Mutations in a minibinder against a bacterial cupin domain protein

The target is a bacterial (S)-ureidoglycine aminohydrolase cupin domain-containing protein.

Target sequence: MSAADTVQMLTEDPNRAVTPTLSDYDAHSEGWSETEFQVETGPSTVAGRWVGEPGWVEFDSWPYREFCVIVSGRVAVESSDGTQRFEYGPGDAFTIPQGFSGRWVTLEPTRKVFIGVTE

Starting minibinder sequence: SEEEEAERKKRNGKIFKEVVDMMRKTLAANPEVAEGKYEMLREYEEEFKKLNADEQKKLFDEYAMKFAKLMVEVELLLMARAQ

A model of the two together, with the target as the first chain:
Amino acid sequence: MSAADTVQMLTEDPNRAVTPTLSDYDAHSEGWSETEFQVETGPSTVAGRWVGEPGWVEFDSWPYREFCVIVSGRVAVESSDGTQRFEYGPGDAFTIPQGFSGRWVTLEPTRKVFIGVTE
Amino acid sequence: SEEEEAERKKRNGKIFKEVVDMMRKTLAANPEVAEGKYEMLREYEEEFKKLNADEQKKLFDEYAMKFAKLMVEVELLLMARAQ
């Protein structure tokens, strides 16, 4: 295994990978795939990296305020009342407010960093 | 009320400290990106204490986004070293 492979494994270390529970979503596309890496945690906070494949999830009342920066790929966030849709690509930074209801759409294979804050 | 404001500031302060602690940990592990950022953290901590609860929340959002961008900077550095 090359040194480059070793470094990539440390940033996406399977021992630090967390897969959110699908039953926590209201609905999801068939085969929904997402993984969180290098989670820093505190009593009210979490930070890490996220990797996802194309698909979508629907949620009601997102459990924390989330600060996102897209590293690669493309996503959309859609409100459940149908009045708002935003797309984000590499370098875009945005927040999802705590209590937001809507859909997260992974439009292509995506990597992001995130910080979640529970109030 | 004054009691509600004080409770909000206490909660804001706990959350802010968690994010600052995460940032310090990240900077300590990645000295290549740390220059000037410890001073920036100290200045933000000093400013945060002077603000009312609403102002604290606004400053926190700005700061949390800066931390997210720092994490991207670190990721890009690690990927470049893997080349």
């Amino acid at each position: 295994m090359s040194a480059a492979d070793t470094v990539q494994m440390l940033t996406e270390d399977p021992n630090r990978a967390v897969t959110p529970t699908l039953s926590d979503y209201d609905a999801h596309s068939e085969g929904w795939s997402e993984t969180e890496f290098q989670v820093e945690t505190g009593p009210s906070t979490v930070a890490g990296r996220w990797v996802g494949e194309p698909g979508w999830v629907e949620f009601d009342s997102w459990p924390y305020r989330e600060f996102c920066v897209i590293v690669s790929g493309r996503v959309a966030v859609e409100s459940s009342d149908g009045t708002q849709r935003f797309e984000y690509g590499p370098g875009d930074a945005f927040t999802i407010p705590q209590g937001f209801s809507g859909r997260w759409v992974t439009l292509e294979p995506t990597r992001k960093v995130f910080i979640g804050v529970t109030e | 009320s004054e009691e509600e404001e004080a409770e909000r500031k206490k909660r804001n302060g706990k959350i802010f400290k968690e994010v600052v602690d995460m940032m310090r940990k990240t900077l300590a592990a990645n000295p290549e990106v740390a220059e000037g950022k410890y001073e920036m953290l100290r200045e933000y901590e000093e400013e945060f204490k002077k603000l009312n609860a609403d102002e604290q929340k606004k400053l926190f959002d700005e700061y949390a986004m800066k931390f997210a961008k720092l994490m991207v900077e670190v990721e890009l550095l690690l990927m470049a070293r893997a080349q």

Every structure and outcome here comes from comparing computed models of the complex, and none is measured.

1. Problem: After A64W/L78N, does the starting design bind the target more or less avidly? Solution: Less avidly, the prediction suggests. Binder Ala64, in helix 3, rests against target Phe67, and tryptophan also reaches target Thr45, Ile115 and Val117. However, binder Ile15 and Phe60 lose packing and Lys57 loses its salt bridge, perhaps because the large ring displaces its neighbors. Binder position 78 only grazes the target either way, though the two effects cannot be separated. The start remains the working design.

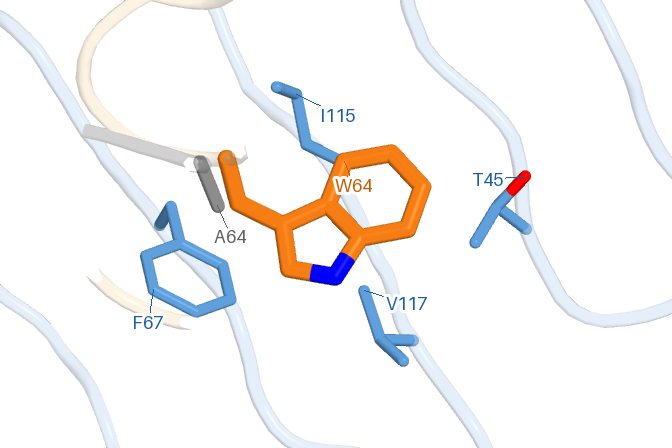
A64W near target Thr45, Phe67, Ile115 and Val117, with the old side chain gray, the new one orange and target residues blue. Here and below, any dashes link polar atoms that lie close in one sampled model; the description keeps to bonds found in a majority of the models.

2. Problem: Does E75M reduce how well the binder holds onto the target? Solution: Yes, the predicted hold is greatly reduced. Binder Glu75, in helix 3, lies against target Arg49 and Val71 and forms a salt bridge with the arginine. Methionine keeps the packing but has no charge, which suggests that the ion pair is what matters. The binder keeps Glu75.

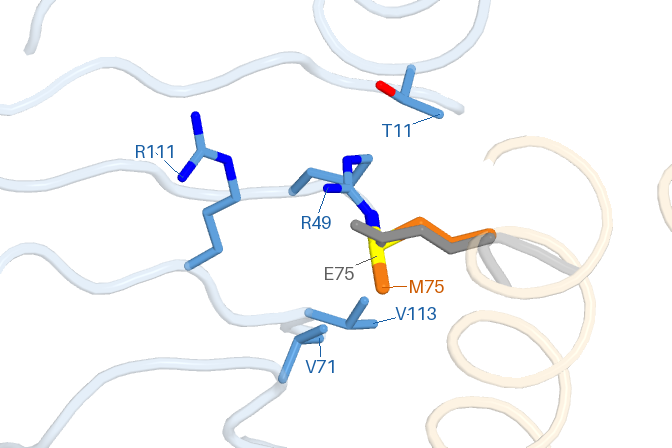
E75M with target Arg49, Val71 and Arg111.

3. Problem: For binding, is K57N/E75W an upgrade or a downgrade? Solution: A predicted downgrade. Binder helix 3 gives up the salt bridges from Lys57 to target Glu119 and from Glu75 to target Arg49. Tryptophan spreads onto target Arg111, Lys112 and Val113, but the added packing apparently cannot repay the lost charge pairs. Neither mutation is kept.

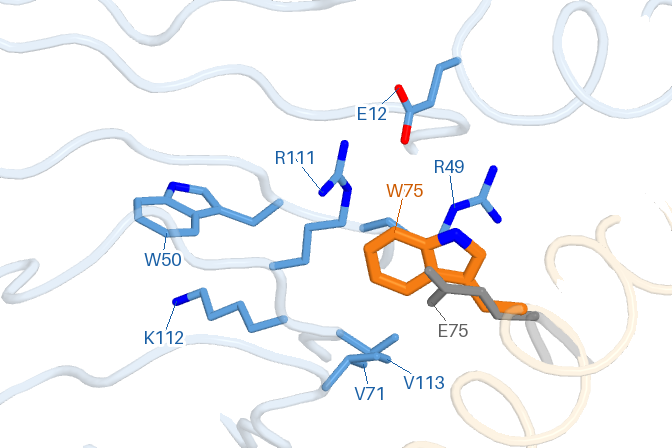
E75W with target Arg49, Val71, Arg111, Lys112 and Val113.

4. Problem: Would you expect M22F to loosen the binder's hold? Solution: No, the modelled hold is about the same. Binder Met22, in helix 1, touches target Glu40, Thr41 and Thr45, whereas phenylalanine touches target Met9, Thr41 and Ala47. Binder Val19 gains packing while Lys25 loses its salt bridge to target Glu40. Gains and losses seem to cancel, and the methionine stays.

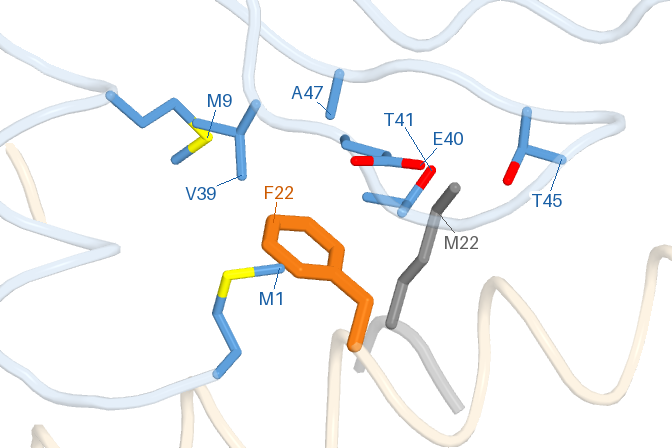
M22F with target Met9, Glu40, Thr41, Thr45 and Ala47.

5. Problem: Does D61V make the binder–target association less stable? Solution: Yes, it is computed to be far less stable. Binder Asp61, in helix 3, pairs with target Arg65 and leans on target Phe67. Valine preserves only the contact with the ring, so the missing salt bridge is the likely cost. The aspartate is retained.

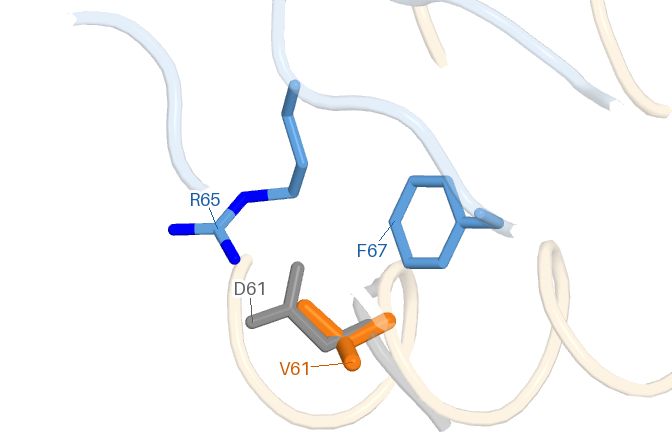
D61V with target Arg65 and Phe67.

6. Problem: Is the binder improved by A64Q? Solution: It appears not; predicted binding worsens sharply. Glutamine still meets target Phe67 and adds a hydrogen bond to target Arg65, but binder Phe60 and Val72 each lose a packing contact. Together with trial 1, this suggests that the site suits a small side chain. The alanine stays.

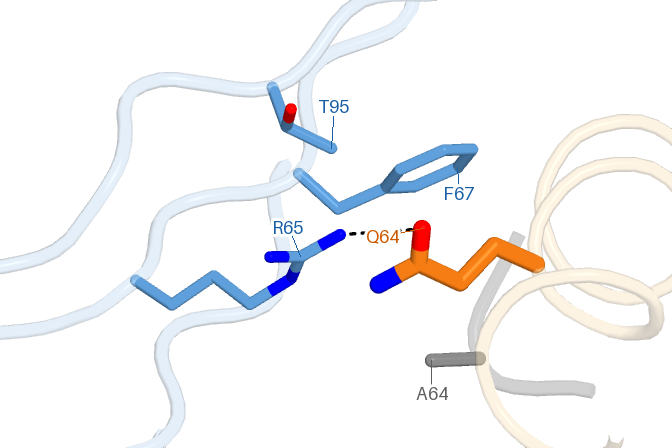
A64Q with target Arg65, Phe67 and Thr95.

7. Problem: After V72A, does the binder bind more or less avidly? Solution: More avidly, by prediction. Binder Val72, in helix 3, contacts the target strand residues Val69, Val71 and Val113, of which alanine keeps only Val69. Meanwhile binder Leu76 settles onto target Val71, and binder Ile15 trades target Glu119 for Ser44. A smaller side chain may let the helix seat better, even though binder Glu18 loses a hydrogen bond to target Ser44. V72A enters the working design.

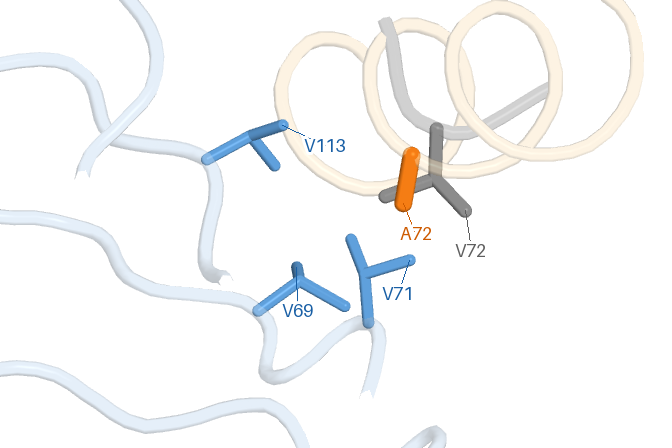
V72A with target Val69, Val71 and Val113.

8. Problem: Does M65Y reduce the working design's hold on the target? Solution: Yes, the computed hold is reduced. Binder Met65, in helix 3, nestles against target Phe67, Ala93 and Phe94. Tyrosine keeps these partners and adds hydrogen bonds to the backbone and side chain of target Thr95, so the contacts do not explain the decline. The mutation is dropped.

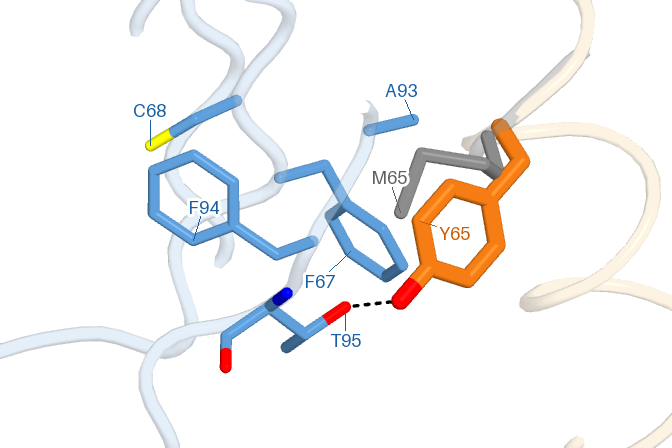
M65Y with target Phe67, Ala93, Phe94 and Thr95.

9. Problem: Is K25I/L78H an upgrade or a downgrade for binding? Solution: Neither; the prediction is a sideways move. In binder helix 1, the salt bridge from Lys25 to target Glu40 gives way to a faint touch on target Thr6 and Met9. Binder His78 just brushes target Leu10, where leucine had no steady partner. This particular salt bridge seems dispensable, but neither mutation is carried forward.

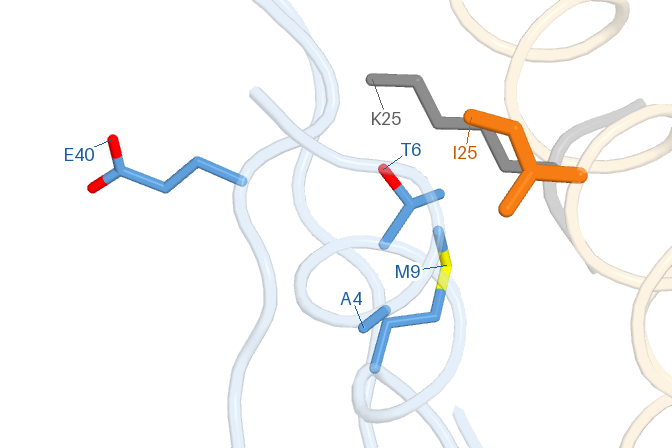
K25I with target Thr6, Met9 and Glu40.

10. Problem: Would you expect I15V/E75R to loosen the binder's hold? Solution: Yes, the predicted hold loosens greatly. In the working design, Ile15 of helix 1 touches target Ser44 and Val117, and Glu75 pairs with both target Arg49 and Arg111. The variant cannot be placed reliably on the target, so its contacts are unknown. Repulsion among arginines is a plausible cause, though the shorter valine may contribute. Both mutations are discarded.

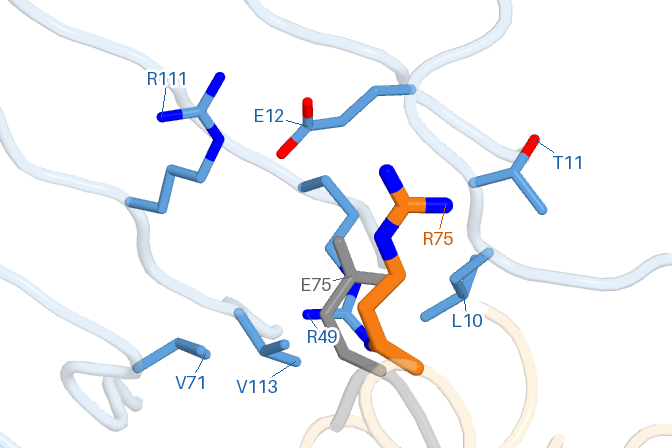
E75R with target Arg49, Val71 and Arg111.

11. Problem: Does E75L make the association less stable? Solution: Yes, it is predicted to be much less stable. Again no dependable bound arrangement emerges. Leucine cannot replace the salt bridges to target Arg49 and Arg111, and since this mutation comes alone, it strengthens the inference that binder position 75 needs a negative charge. The glutamate stays.

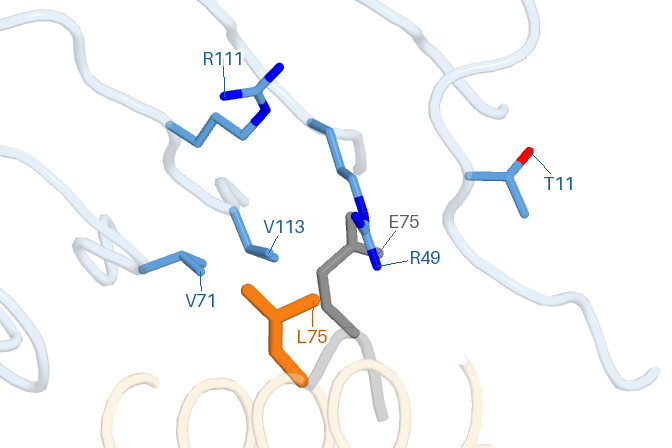
E75L with target Arg49, Val71 and Arg111.

12. Problem: Is the binder improved by N30Y? Solution: It appears not; modelled binding hardly changes. Binder Asn30 sits in a loop without a lasting target contact. Tyrosine forms a hydrogen bond to the backbone of target Met9, which binder Thr26 now also touches. These contacts may be too peripheral to matter, and the working design is unchanged.

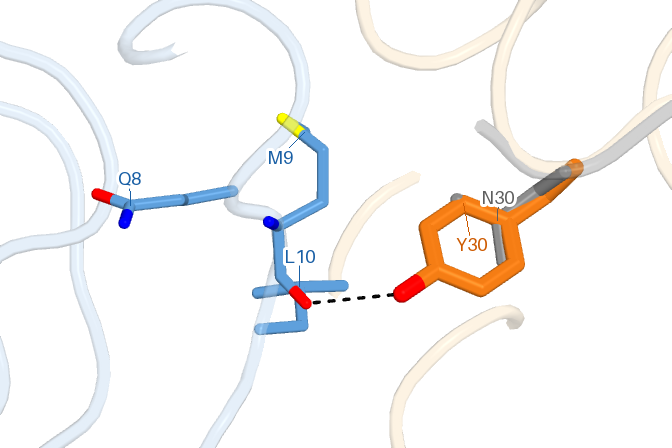
N30Y with target Gln8, Met9 and Leu10.

13. Problem: After M71W, does the binder bind more or less avidly? Solution: Less avidly, as modelled. Binder Met71, in helix 3, lies across target Ala47, Gly48, Val113 and Ile115. Tryptophan gains target Val39 but loses Gly48 and Ile115. The rigid, bulky ring probably fits this strand surface less well, and the methionine is kept.

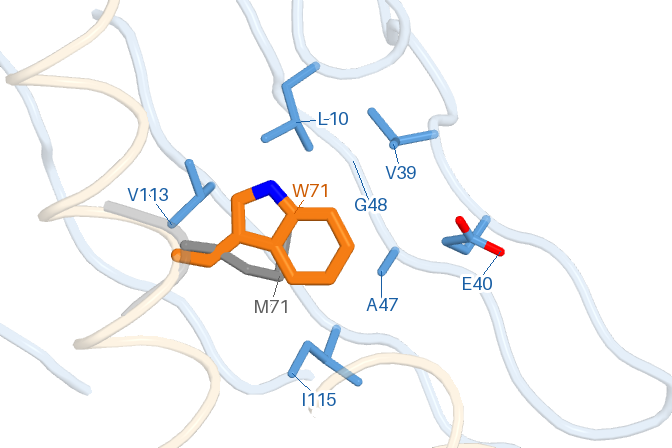
M71W with target Val39, Ala47, Gly48, Val113 and Ile115.

14. Problem: Does M79Y reduce how well the binder holds on? Solution: No, the predicted hold is essentially unaffected. Binder Met79, late in helix 3, only skims target Val71 and Arg111. Tyrosine rests on that arginine and forms a hydrogen bond to target Glu12, while binder Ala68 gains contact with target Ile115. The extra contacts bring no evident benefit, and the mutation is left out.

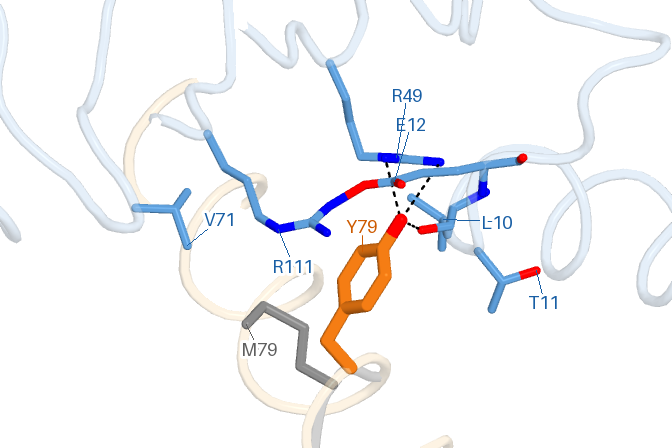
M79Y with target Glu12, Val71 and Arg111.

15. Problem: For binding, is M71N an upgrade or a downgrade? Solution: Neither; it is computed as a sideways move. Of the methionine's partners, asparagine keeps only target Val113, while binder Leu78 picks up target Thr11. Read beside trial 13, this suggests that binder position 71 tolerates a smaller, polar residue better than a bulkier one. The working design keeps Met71.

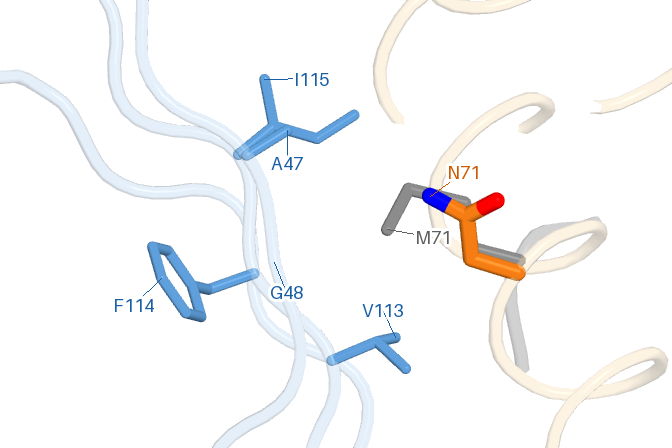
M71N with target Ala47, Gly48, Val113 and Ile115.

16. Problem: Would you expect E18A/K57R to loosen the binder's hold? Solution: Yes, the modelled hold loosens. Binder Glu18, in helix 1, runs along target Gly42 to Thr45, with hydrogen bonds to the backbone of Ser44 and Thr45 and to the Thr45 side chain. Alanine merely touches target Thr45. Binder Arg57 loses the lysine's salt bridge to target Glu119 and remains near the like charge of target Arg65. Either loss could be responsible, and neither mutation is kept.

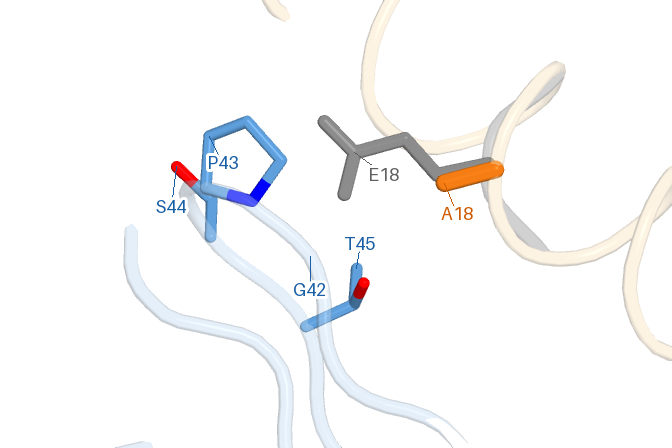
E18A with target Gly42, Pro43, Ser44 and Thr45.

17. Problem: Does E18L make the association less stable? Solution: Yes, predicted stability falls steeply. The leucine side chain cannot form hydrogen bonds and makes only glancing contact with target Glu40 and Thr45, and binder Ile15 also slips off target Ser44. This target loop and the start of the adjoining strand appear to need a hydrogen bond acceptor. The binder keeps Glu18.

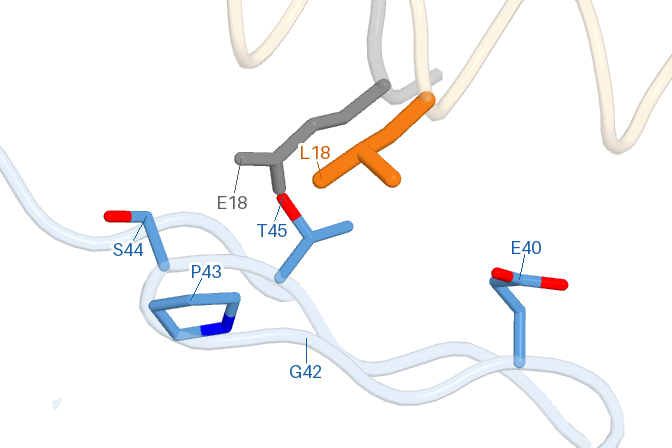
E18L with target Glu40, Ser44 and Thr45.

18. Problem: Is the binder improved by V19I/L78E? Solution: It appears so; predicted binding strengthens. In binder helix 3, Leu78 has no steady partner, whereas Glu78 forms a salt bridge with target Arg49. In helix 1, Val19 grazes target Thr45, and isoleucine also grazes target Ile115. Packing elsewhere shows both gains and losses. The new charge pair is a plausible explanation, but neither mutation is tested alone. Both join the working design.

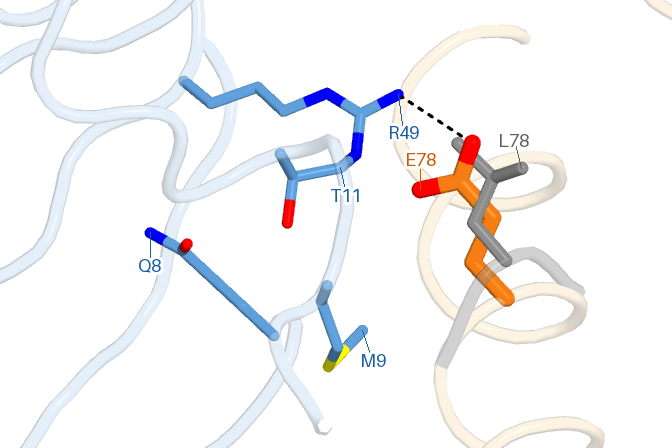
L78E with target Thr11 and Arg49.

19. Problem: After Y44G, does the binder bind more or less avidly? Solution: More avidly, according to the prediction. Binder position 44 lies in helix 2 and makes no persistent target contact as either tyrosine or glycine, so the contacts do not explain the gain. Glycine usually destabilizes helices, which is a reason not to generalize from this result. Y44G is carried forward.

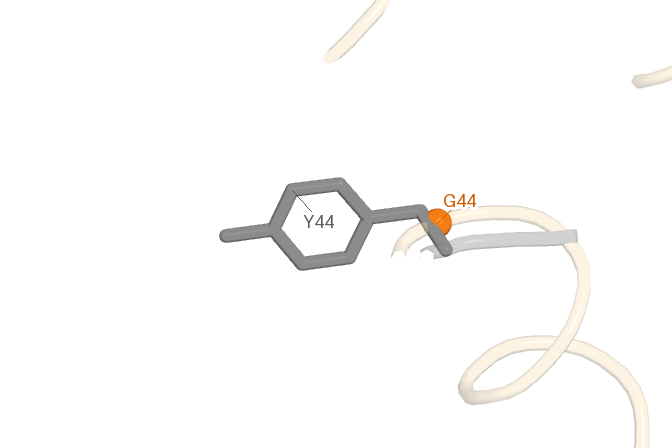
Y44G, with no target residue close enough to be drawn.

The best design overall is V19I/Y44G/V72A/L78E. It is predicted to bind far better than the start, and its interface is modelled with confidence.

Final sequence: SEEEEAERKKRNGKIFKEIVDMMRKTLAANPEVAEGKYEMLREGEEEFKKLNADEQKKLFDEYAMKFAKLMAEVELLEMARAQ

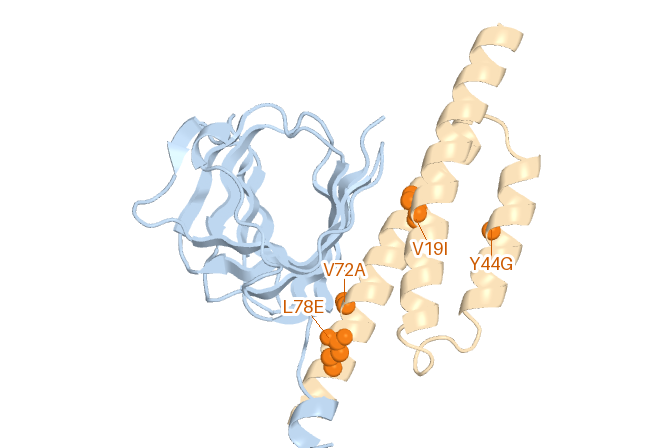
The whole final complex, with the target pale blue, the binder pale orange and the side chains that differ from the start as orange spheres.

The predictions favor a binder anchored by acidic side chains. Binder Glu75 pairs with target Arg49 and Arg111, binder Asp61 pairs with target Arg65, and binder Glu18 forms hydrogen bonds with target Ser44 and Thr45. A lone hydrophobic replacement at any of these is very costly. Binder Glu78, another partner for target Arg49, is favored in combination with binder Ile19. Of the binder's lysines, Lys25 seems dispensable, while Lys57 is prudent to keep opposite target Glu119, although it is never changed alone.

Between these anchors, the predictions favor modest side chains against the target's hydrophobic strands. That means alanine at binder positions 64 and 72, facing target Phe67 and Val69 respectively, and methionine at binder positions 65 and 71, with asparagine tolerated at 71. Away from the interface, they favor glycine at binder position 44 for reasons that remain unclear. They disfavor removing the acidic anchors, enlarging binder position 64, and placing large aromatic rings at 65 or 71, even when the change adds a new contact.